The starting design is a 116-residue nanobody modelled against a helical surface of a bacterial ArsR family DNA-binding transcriptional regulator.

Target sequence: MTDPLSAAAEPNRRRLLQLLASGPQSVTELAGQFPVTRSAISQHLLVLAEAGLVAAEKSGRQRFYRVVPDGLRRLQAEIDRFWTAELDLLVADADELHRAGAHPPPGDPDSHDPDSHDPHSQE

Starting nanobody: QLQLVESGGGLVQAGGSMRLSCAASGTIPLNYVGWHRQAPGKQRELVAKILLGLTDYDDSVKGRFTISRDNTKNTVYLQMNSLKVEDTAVYYCAATWLGDDTRIYWGQGTQVTVSS

All structures and binding effects here are computed predictions, not experimental measurements. Residues are numbered sequentially along each chain, without an antibody numbering scheme.

The binder's CDR1 reaches target Q18 through P29, and target Q76, I79, D80 and W83 through Y32. In CDR2, three leucines cover a patch including target L17, L72, L75 and I79, while K49 forms a salt bridge with target D80. CDR3 meets target R14, I79, F82, W83 and E86, and the framework rests on target W83, L87 and V91. Each round edits the best design so far, called the baseline.

## Round 1

Binder N31 grazes target R14 and Q18, and binder G99 grazes target A9 and R14. What follows from N to Q at position 31 and G to I at position 99?

Result: The pair is predicted to be tolerated, ranking about level, and the baseline stays. In a shifted pose, I99 packs against target A9, but binder W97 loses target R14. Gains and losses may cancel.

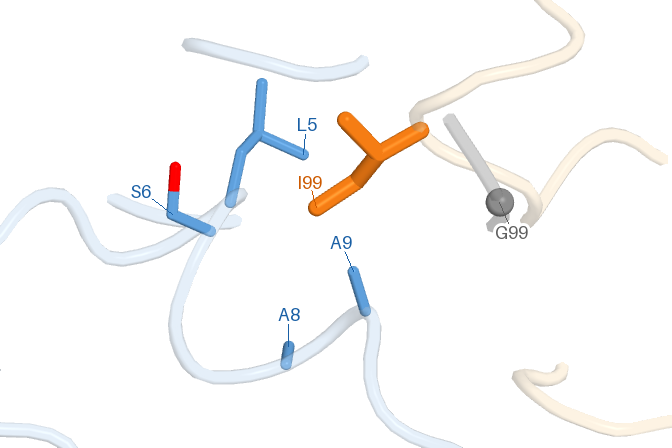
G to I at position 99 near target L5, A8 and A9, with old side chains gray, new ones orange and target residues blue. These views use one predicted model apiece and draw its polar contacts as dashes; the discussion ignores those that don't recur across predictions.

## Round 2

Binder Y32 lies against target Q76, I79 and W83 and hydrogen-bonds to D80; binder L51 touches target L75, Q76 and I79. How do Y to I at position 32 and L to Y at position 51 fare?

Result: The variant ranks far lower and has no reliable pose. Tyrosine may be too bulky for the leucine's site, though neither edit is isolated.

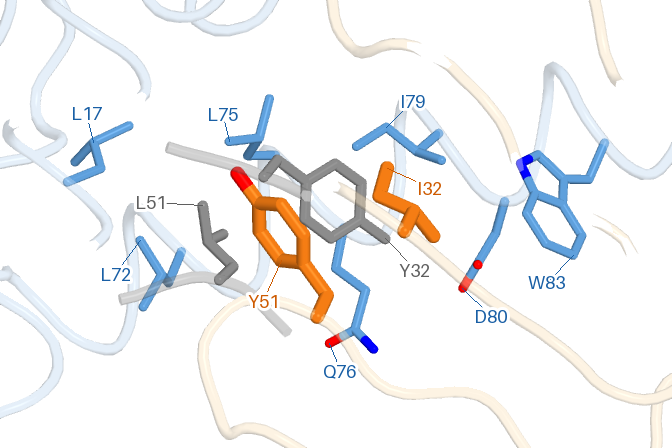
Y to I at position 32 and L to Y at position 51, with target L75, I79 and W83.

## Round 3

Binder K49 touches target Q76 and pairs with D80; binder L54 rests on target L72 and R73. What do K to N at position 49 and L to E at position 54 do?

Result: They are expected to reduce affinity sharply, and the binder cannot be placed with confidence. Asparagine cannot form the salt bridge, and glutamate brings charge beside a target leucine; either could be responsible.

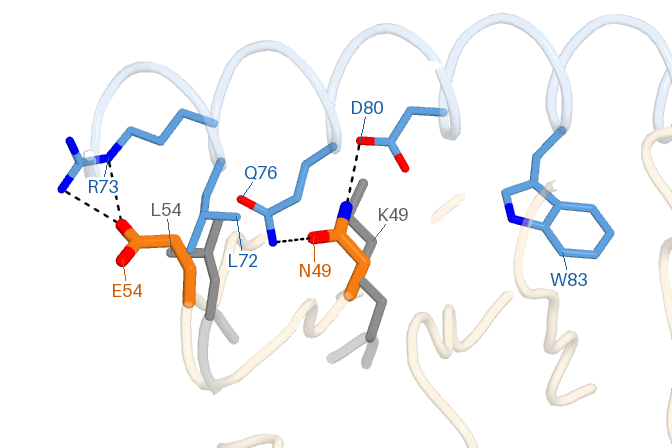
K to N at position 49 and L to E at position 54, with target L72, R73 and D80.

## Round 4

Binder P29 sits on target Q18, while binder Y32 meets target Q76, I79, D80 and W83. What happens with P to L at position 29 and Y to W at position 32?

Result: The modelled interface deteriorates severely, leaving no dependable pose. Losing proline may loosen CDR1, or tryptophan may crowd the helix.

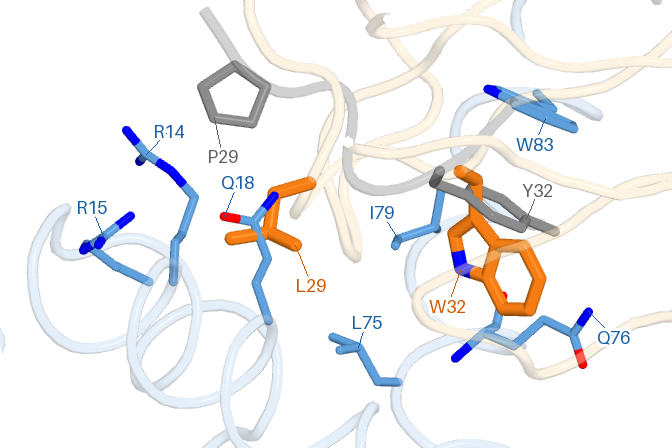
P to L at position 29 and Y to W at position 32, with target Q18, I79 and W83.

## Round 5

Binder G99 skims target A9 and R14, and binder I104 contacts target F82, W83 and E86. What about G to E at position 99 with I to L at position 104?

Result: This is predicted to be highly damaging, and no convincing pose emerges. The added charge is the more drastic change and the likelier cause, but the pair cannot establish that.

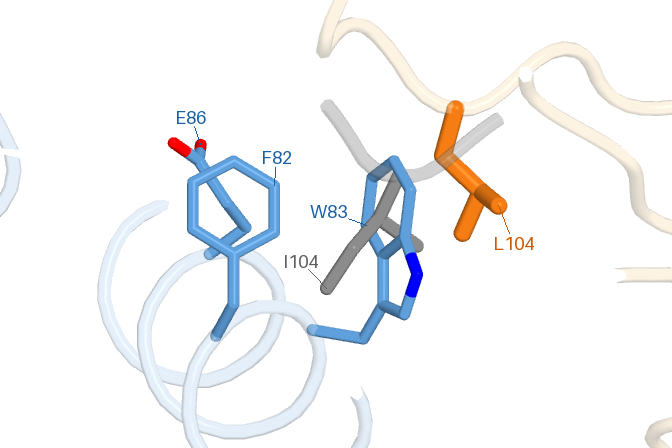
I to L at position 104, with target F82, W83 and E86.

## Round 6

Binder Y32 touches target Q76, I79 and W83 and hydrogen-bonds to D80. What does Y to A at position 32 do alone?

Result: It ranks about the same, and the baseline is unchanged. A32 keeps only target I79, while binder N71 gains a hydrogen bond to target Q18. Despite their contacts, the ring and hydroxyl appear dispensable.

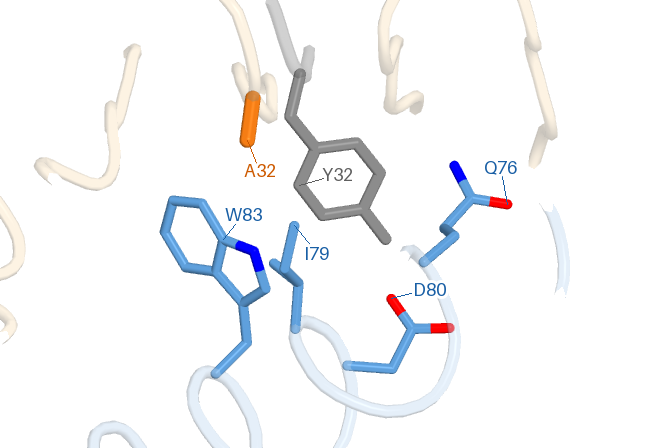
Y to A at position 32, with target Q76, I79, D80 and W83.

## Round 7

Binder P29 touches target Q18, and binder Y32 lies along the target helix around I79. How does P to L at position 29 combine with Y to A at position 32?

Result: The combination ranks far lower, with no trustworthy pose. Since alanine alone is tolerated, the proline edit is implicated, at least in this pairing. Its ring may hold CDR1 in shape.

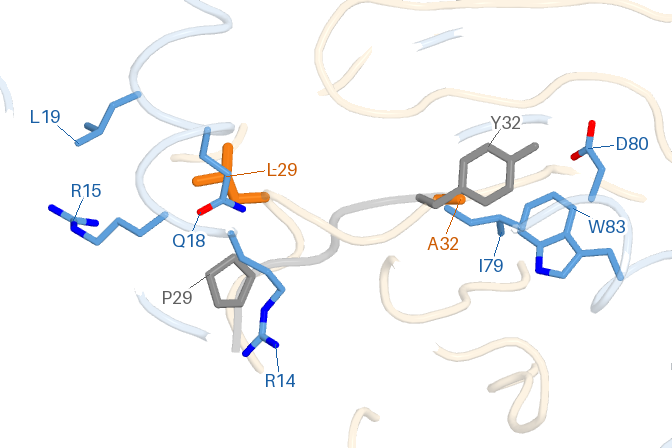
P to L at position 29 and Y to A at position 32, with target Q18, I79 and W83.

## Round 8

In CDR3, T96 contacts target I79, and G99 brushes target A9 and R14. What comes of T to L at position 96 and G to A at position 99?

Result: The pair is expected to enhance affinity greatly and becomes the baseline. L96 reaches target W83 as well as I79, while A99 only grazes target R14. The pose shifts, adding hydrogen bonds from binder D56 and N71 to target Q76 and S22, respectively. Leucine plausibly suits this hydrophobic patch better than polar threonine, and alanine may stiffen the loop.

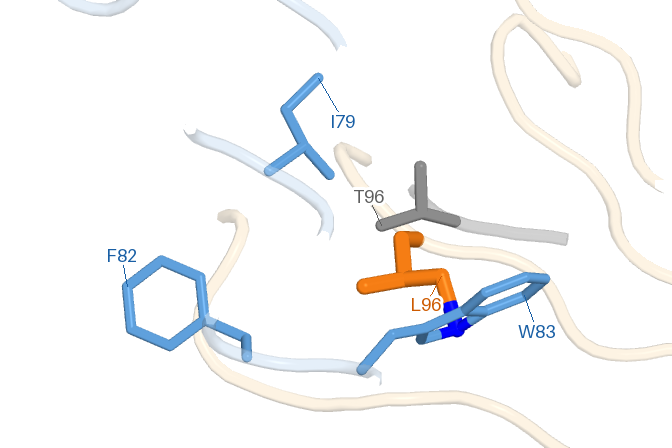
T to L at position 96, with target I79, F82 and W83.

## Round 9

Binder L96 now lies against target I79 and W83. What is the effect of L to G at position 96?

Result: The edit is predicted to be severely damaging, and the pose becomes uncertain. Glycine removes the hydrophobic side chain and frees the backbone, probably costing CDR3 an anchor.

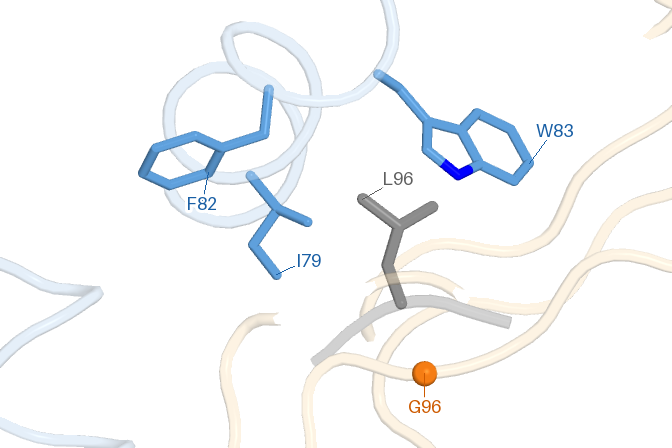
L to G at position 96, with target I79, F82 and W83.

## Round 10

Binder W97 touches target L5, A8, R14, L75 and I79, with a backbone hydrogen bond to R14. How does W to V at position 97 fare?

Result: The modelled interface improves, and valine joins the baseline. V97 touches only target R14, but the pose shifts so that binder P29 packs against that arginine and binder N31 hydrogen-bonds to its backbone. Binder Y32 loses its bond to target D80. A smaller side chain may let neighbouring loops settle better.

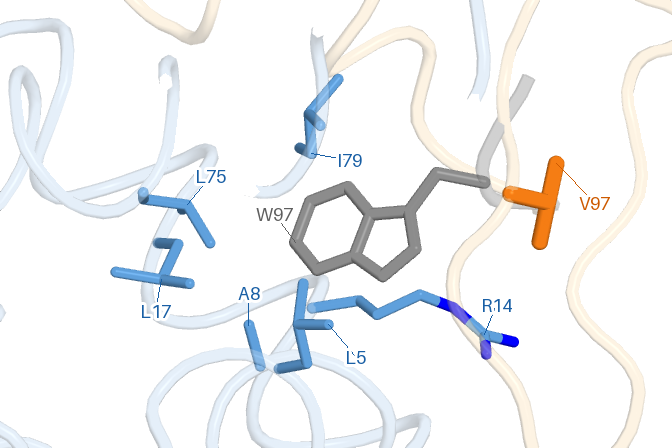
W to V at position 97, with target L5, A8, R14 and I79.

## Round 11

Binder N31 bonds to the target R14 backbone and touches Q18; binder L52 contacts target L17, A21 and L72. What follows from N to Y at position 31 and L to W at position 52?

Result: The variant ranks far lower. Y31 rests on target R14 without the hydrogen bond, W52 spreads over target R14, L17, Q18, L72 and L75, and binder P29 loses its packing. The larger rings may displace CDR1.

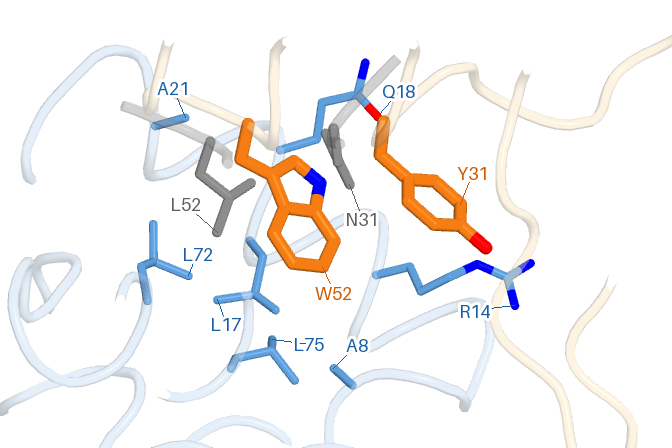
N to Y at position 31 and L to W at position 52, with target R14, L17, Q18 and L72.

## Round 12

Binder Y32 now touches target L75 and I79. Binder L98 contacts target L5, A8, A9 and I79, and its backbone bonds to R14. What do Y to F at position 32 and L to K at position 98 do?

Result: They are expected to reduce affinity greatly, and no reliable pose is found. Given the earlier tolerance at position 32, lysine's charge in a hydrophobic site is the likelier problem.

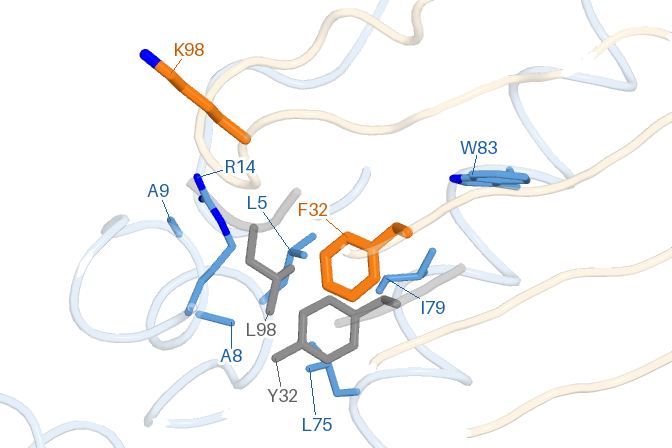
Y to F at position 32 and L to K at position 98, with target L5, A8 and I79.

## Round 13

Binder N31 meets target Q18 and the R14 backbone; binder L54 lies on target L72, R73 and Q76. What happens with N to F at position 31 and L to S at position 54?

Result: The modelled interface deteriorates sharply. In a shifted pose, F31 touches target R14 and S54 hydrogen-bonds to target Q76. These contacts probably cannot replace the asparagine's bond and the leucine's packing.

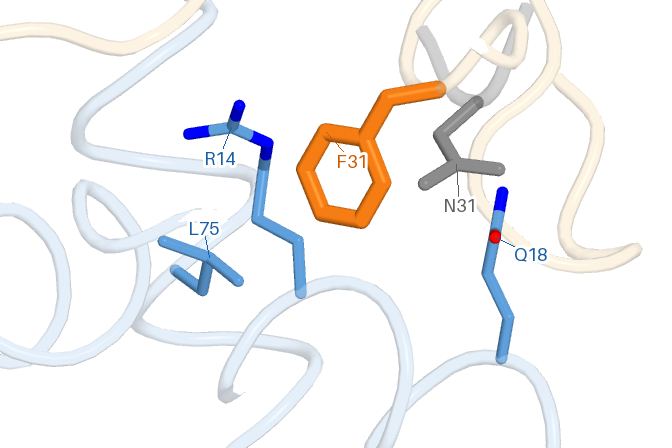
N to F at position 31, with target R14, Q18 and L75.

## Round 14

Binder L30 scarcely reaches target Q18, while binder L98 meets target L5, A8, A9, R14 and I79. What about L to W at position 30 with L to K at position 98?

Result: The pair is predicted to be very damaging. The pose changes, W30 takes over the patch that L98 occupied, and K98 makes no lasting contact. This again suggests that the patch disfavors lysine, though tryptophan may also drive the rearrangement.

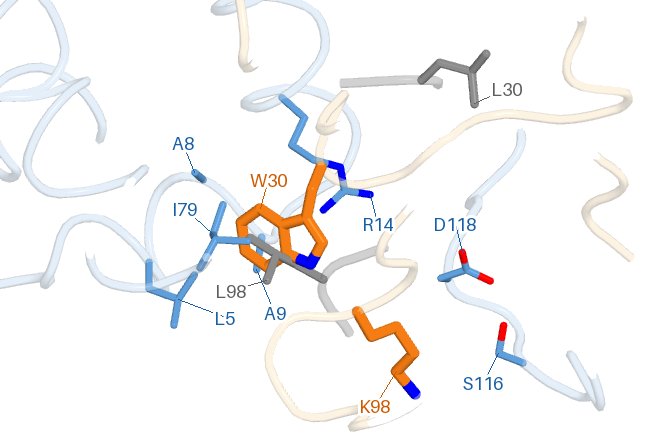
L to W at position 30 and L to K at position 98, with target L5, A8, R14 and I79.

## Round 15

Binder Y32 contacts target L75 and I79, and binder I104 contacts target F82, W83 and E86. How do Y to A at position 32 and I to L at position 104 fare?

Result: The variant ranks higher, and both edits enter the baseline. A32 only brushes target I79 and W83, L104 keeps target W83 and E86, and binder L46 gains contact with target W83. Together they may ease the fit around that tryptophan.

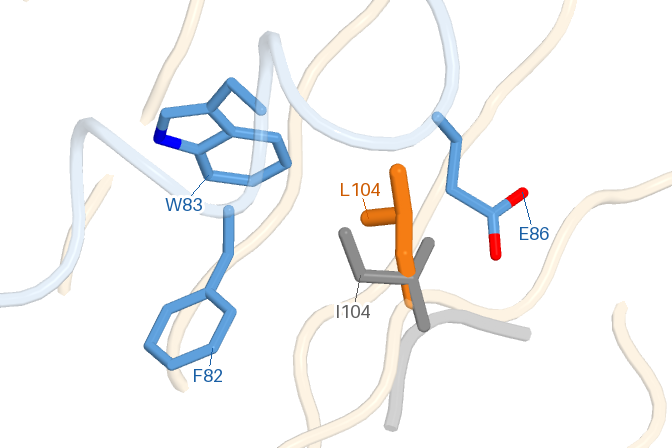
I to L at position 104, with target F82, W83 and E86.

## Round 16

Binder A32 lightly touches target I79 and W83, and binder D100 skims target A9. What comes of A to V at position 32 and D to T at position 100?

Result: They are expected to reduce affinity substantially. V32 packs against target I79 and W83 while T100 stays peripheral, but binder L52 and L54 lose target A21 and R73, respectively. Branched valine may nudge CDR2 aside, although the lost charge could also matter.

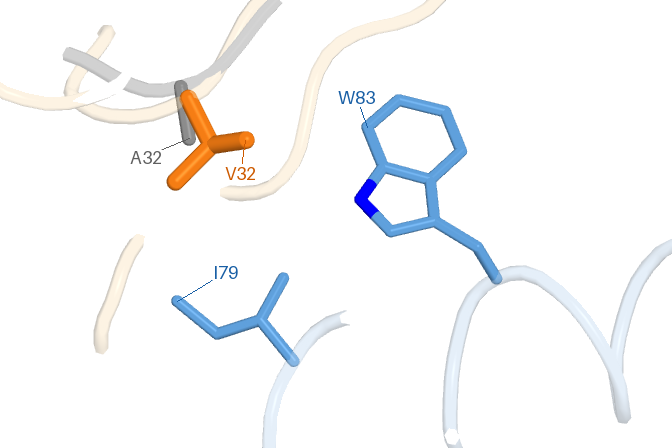
A to V at position 32, with target I79 and W83.

## Round 17

Binder L96 touches target I79, F82 and W83; binder R103 has no persistent target contact. What do L to F at position 96 and R to Y at position 103 do?

Result: The variant ranks far lower. F96 keeps the same partners and Y103 gains none, yet binder N31 and N74 lose their hydrogen bonds to target R14 and Q18, respectively. Contacts at the edited positions do not explain the drop.

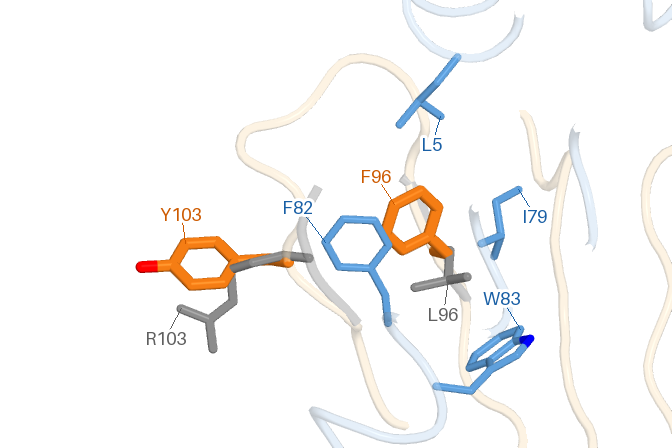
L to F at position 96 and R to Y at position 103, with target I79, F82 and W83.

## Round 18

Binder A99 grazes target A9 and R14, and binder T102 rests on target F82. What follows from A to G at position 99 and T to E at position 102?

Result: The modelled interface deteriorates. G99 stays marginal and E102 still touches target F82, but binder L96 loses target W83. A looser loop or a charge beside the aromatic ring could account for this.

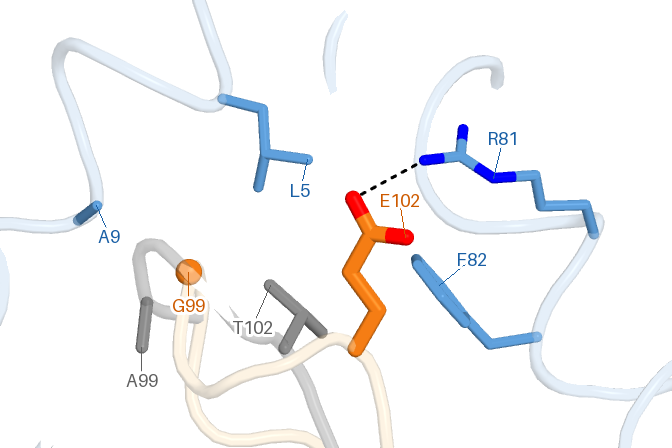
A to G at position 99 and T to E at position 102, with target A9, R81 and F82.

## Round 19

Binder L51 lies against target L75, Q76 and I79, and binder A99 skims target A9 and R14. What happens with L to H at position 51 and A to L at position 99?

Result: The pair is predicted to be strongly damaging, with no dependable pose. Polar histidine probably suits the hydrophobic site poorly, though a contribution from position 99 cannot be excluded.

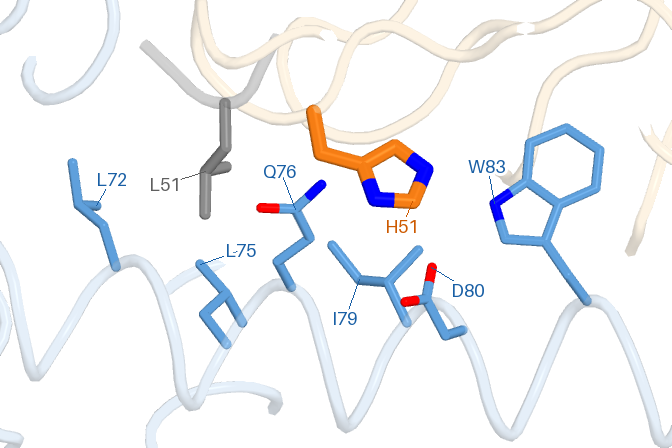
L to H at position 51, with target L75, Q76 and I79.

## What the predictions favor

The best design overall comes from round 15 and ranks far higher than the start. It carries Y to A at position 32, T to L at position 96, W to V at position 97, G to A at position 99 and I to L at position 104.

Final nanobody: QLQLVESGGGLVQAGGSMRLSCAASGTIPLNAVGWHRQAPGKQRELVAKILLGLTDYDDSVKGRFTISRDNTKNTVYLQMNSLKVEDTAVYYCAALVLADDTRLYWGQGTQVTVSS

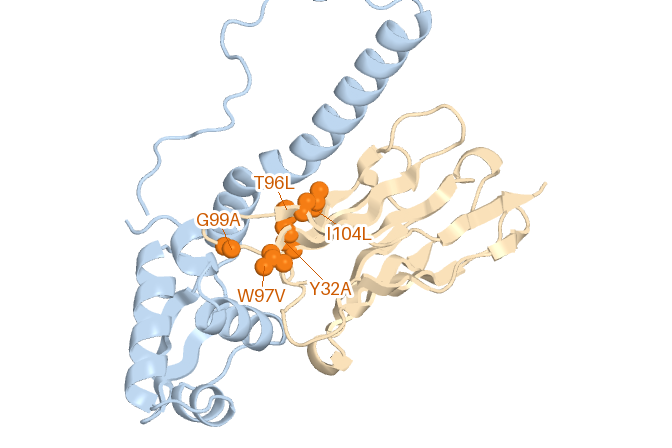
The final complex, with the target pale blue, the binder pale orange and side chains that differ from the start as orange spheres.

The predictions favor medium-sized aliphatic side chains over the target's hydrophobic helices. Binder L96 covers target I79, F82 and W83, supported at W83 by binder L104 and the framework's H36 and L46. Binder L98 fills the patch at target L5, A8, L75 and I79, while binder L51, L52 and L54 cover the surface around target L17, L72 and L75.

Around this core, the favored design keeps binder K49 paired with target D80, binder N31 bonded to the target R14 backbone, and binder P29 against target R14 and Q18. It has modest side chains nearby: alanine at binder positions 32 and 99, and valine at 97.

The predictions disfavor glycine at binder position 96. With less certainty, because the edits come in pairs, they also argue against polar or charged replacements for binder L51, L54 and L98, aromatic rings at positions 31, 51, 52 and 96, glutamate at 99 or 102, and losing binder P29 or K49. A side chain that touches more of the target is not necessarily favored, especially when neighbouring loops lose their contacts.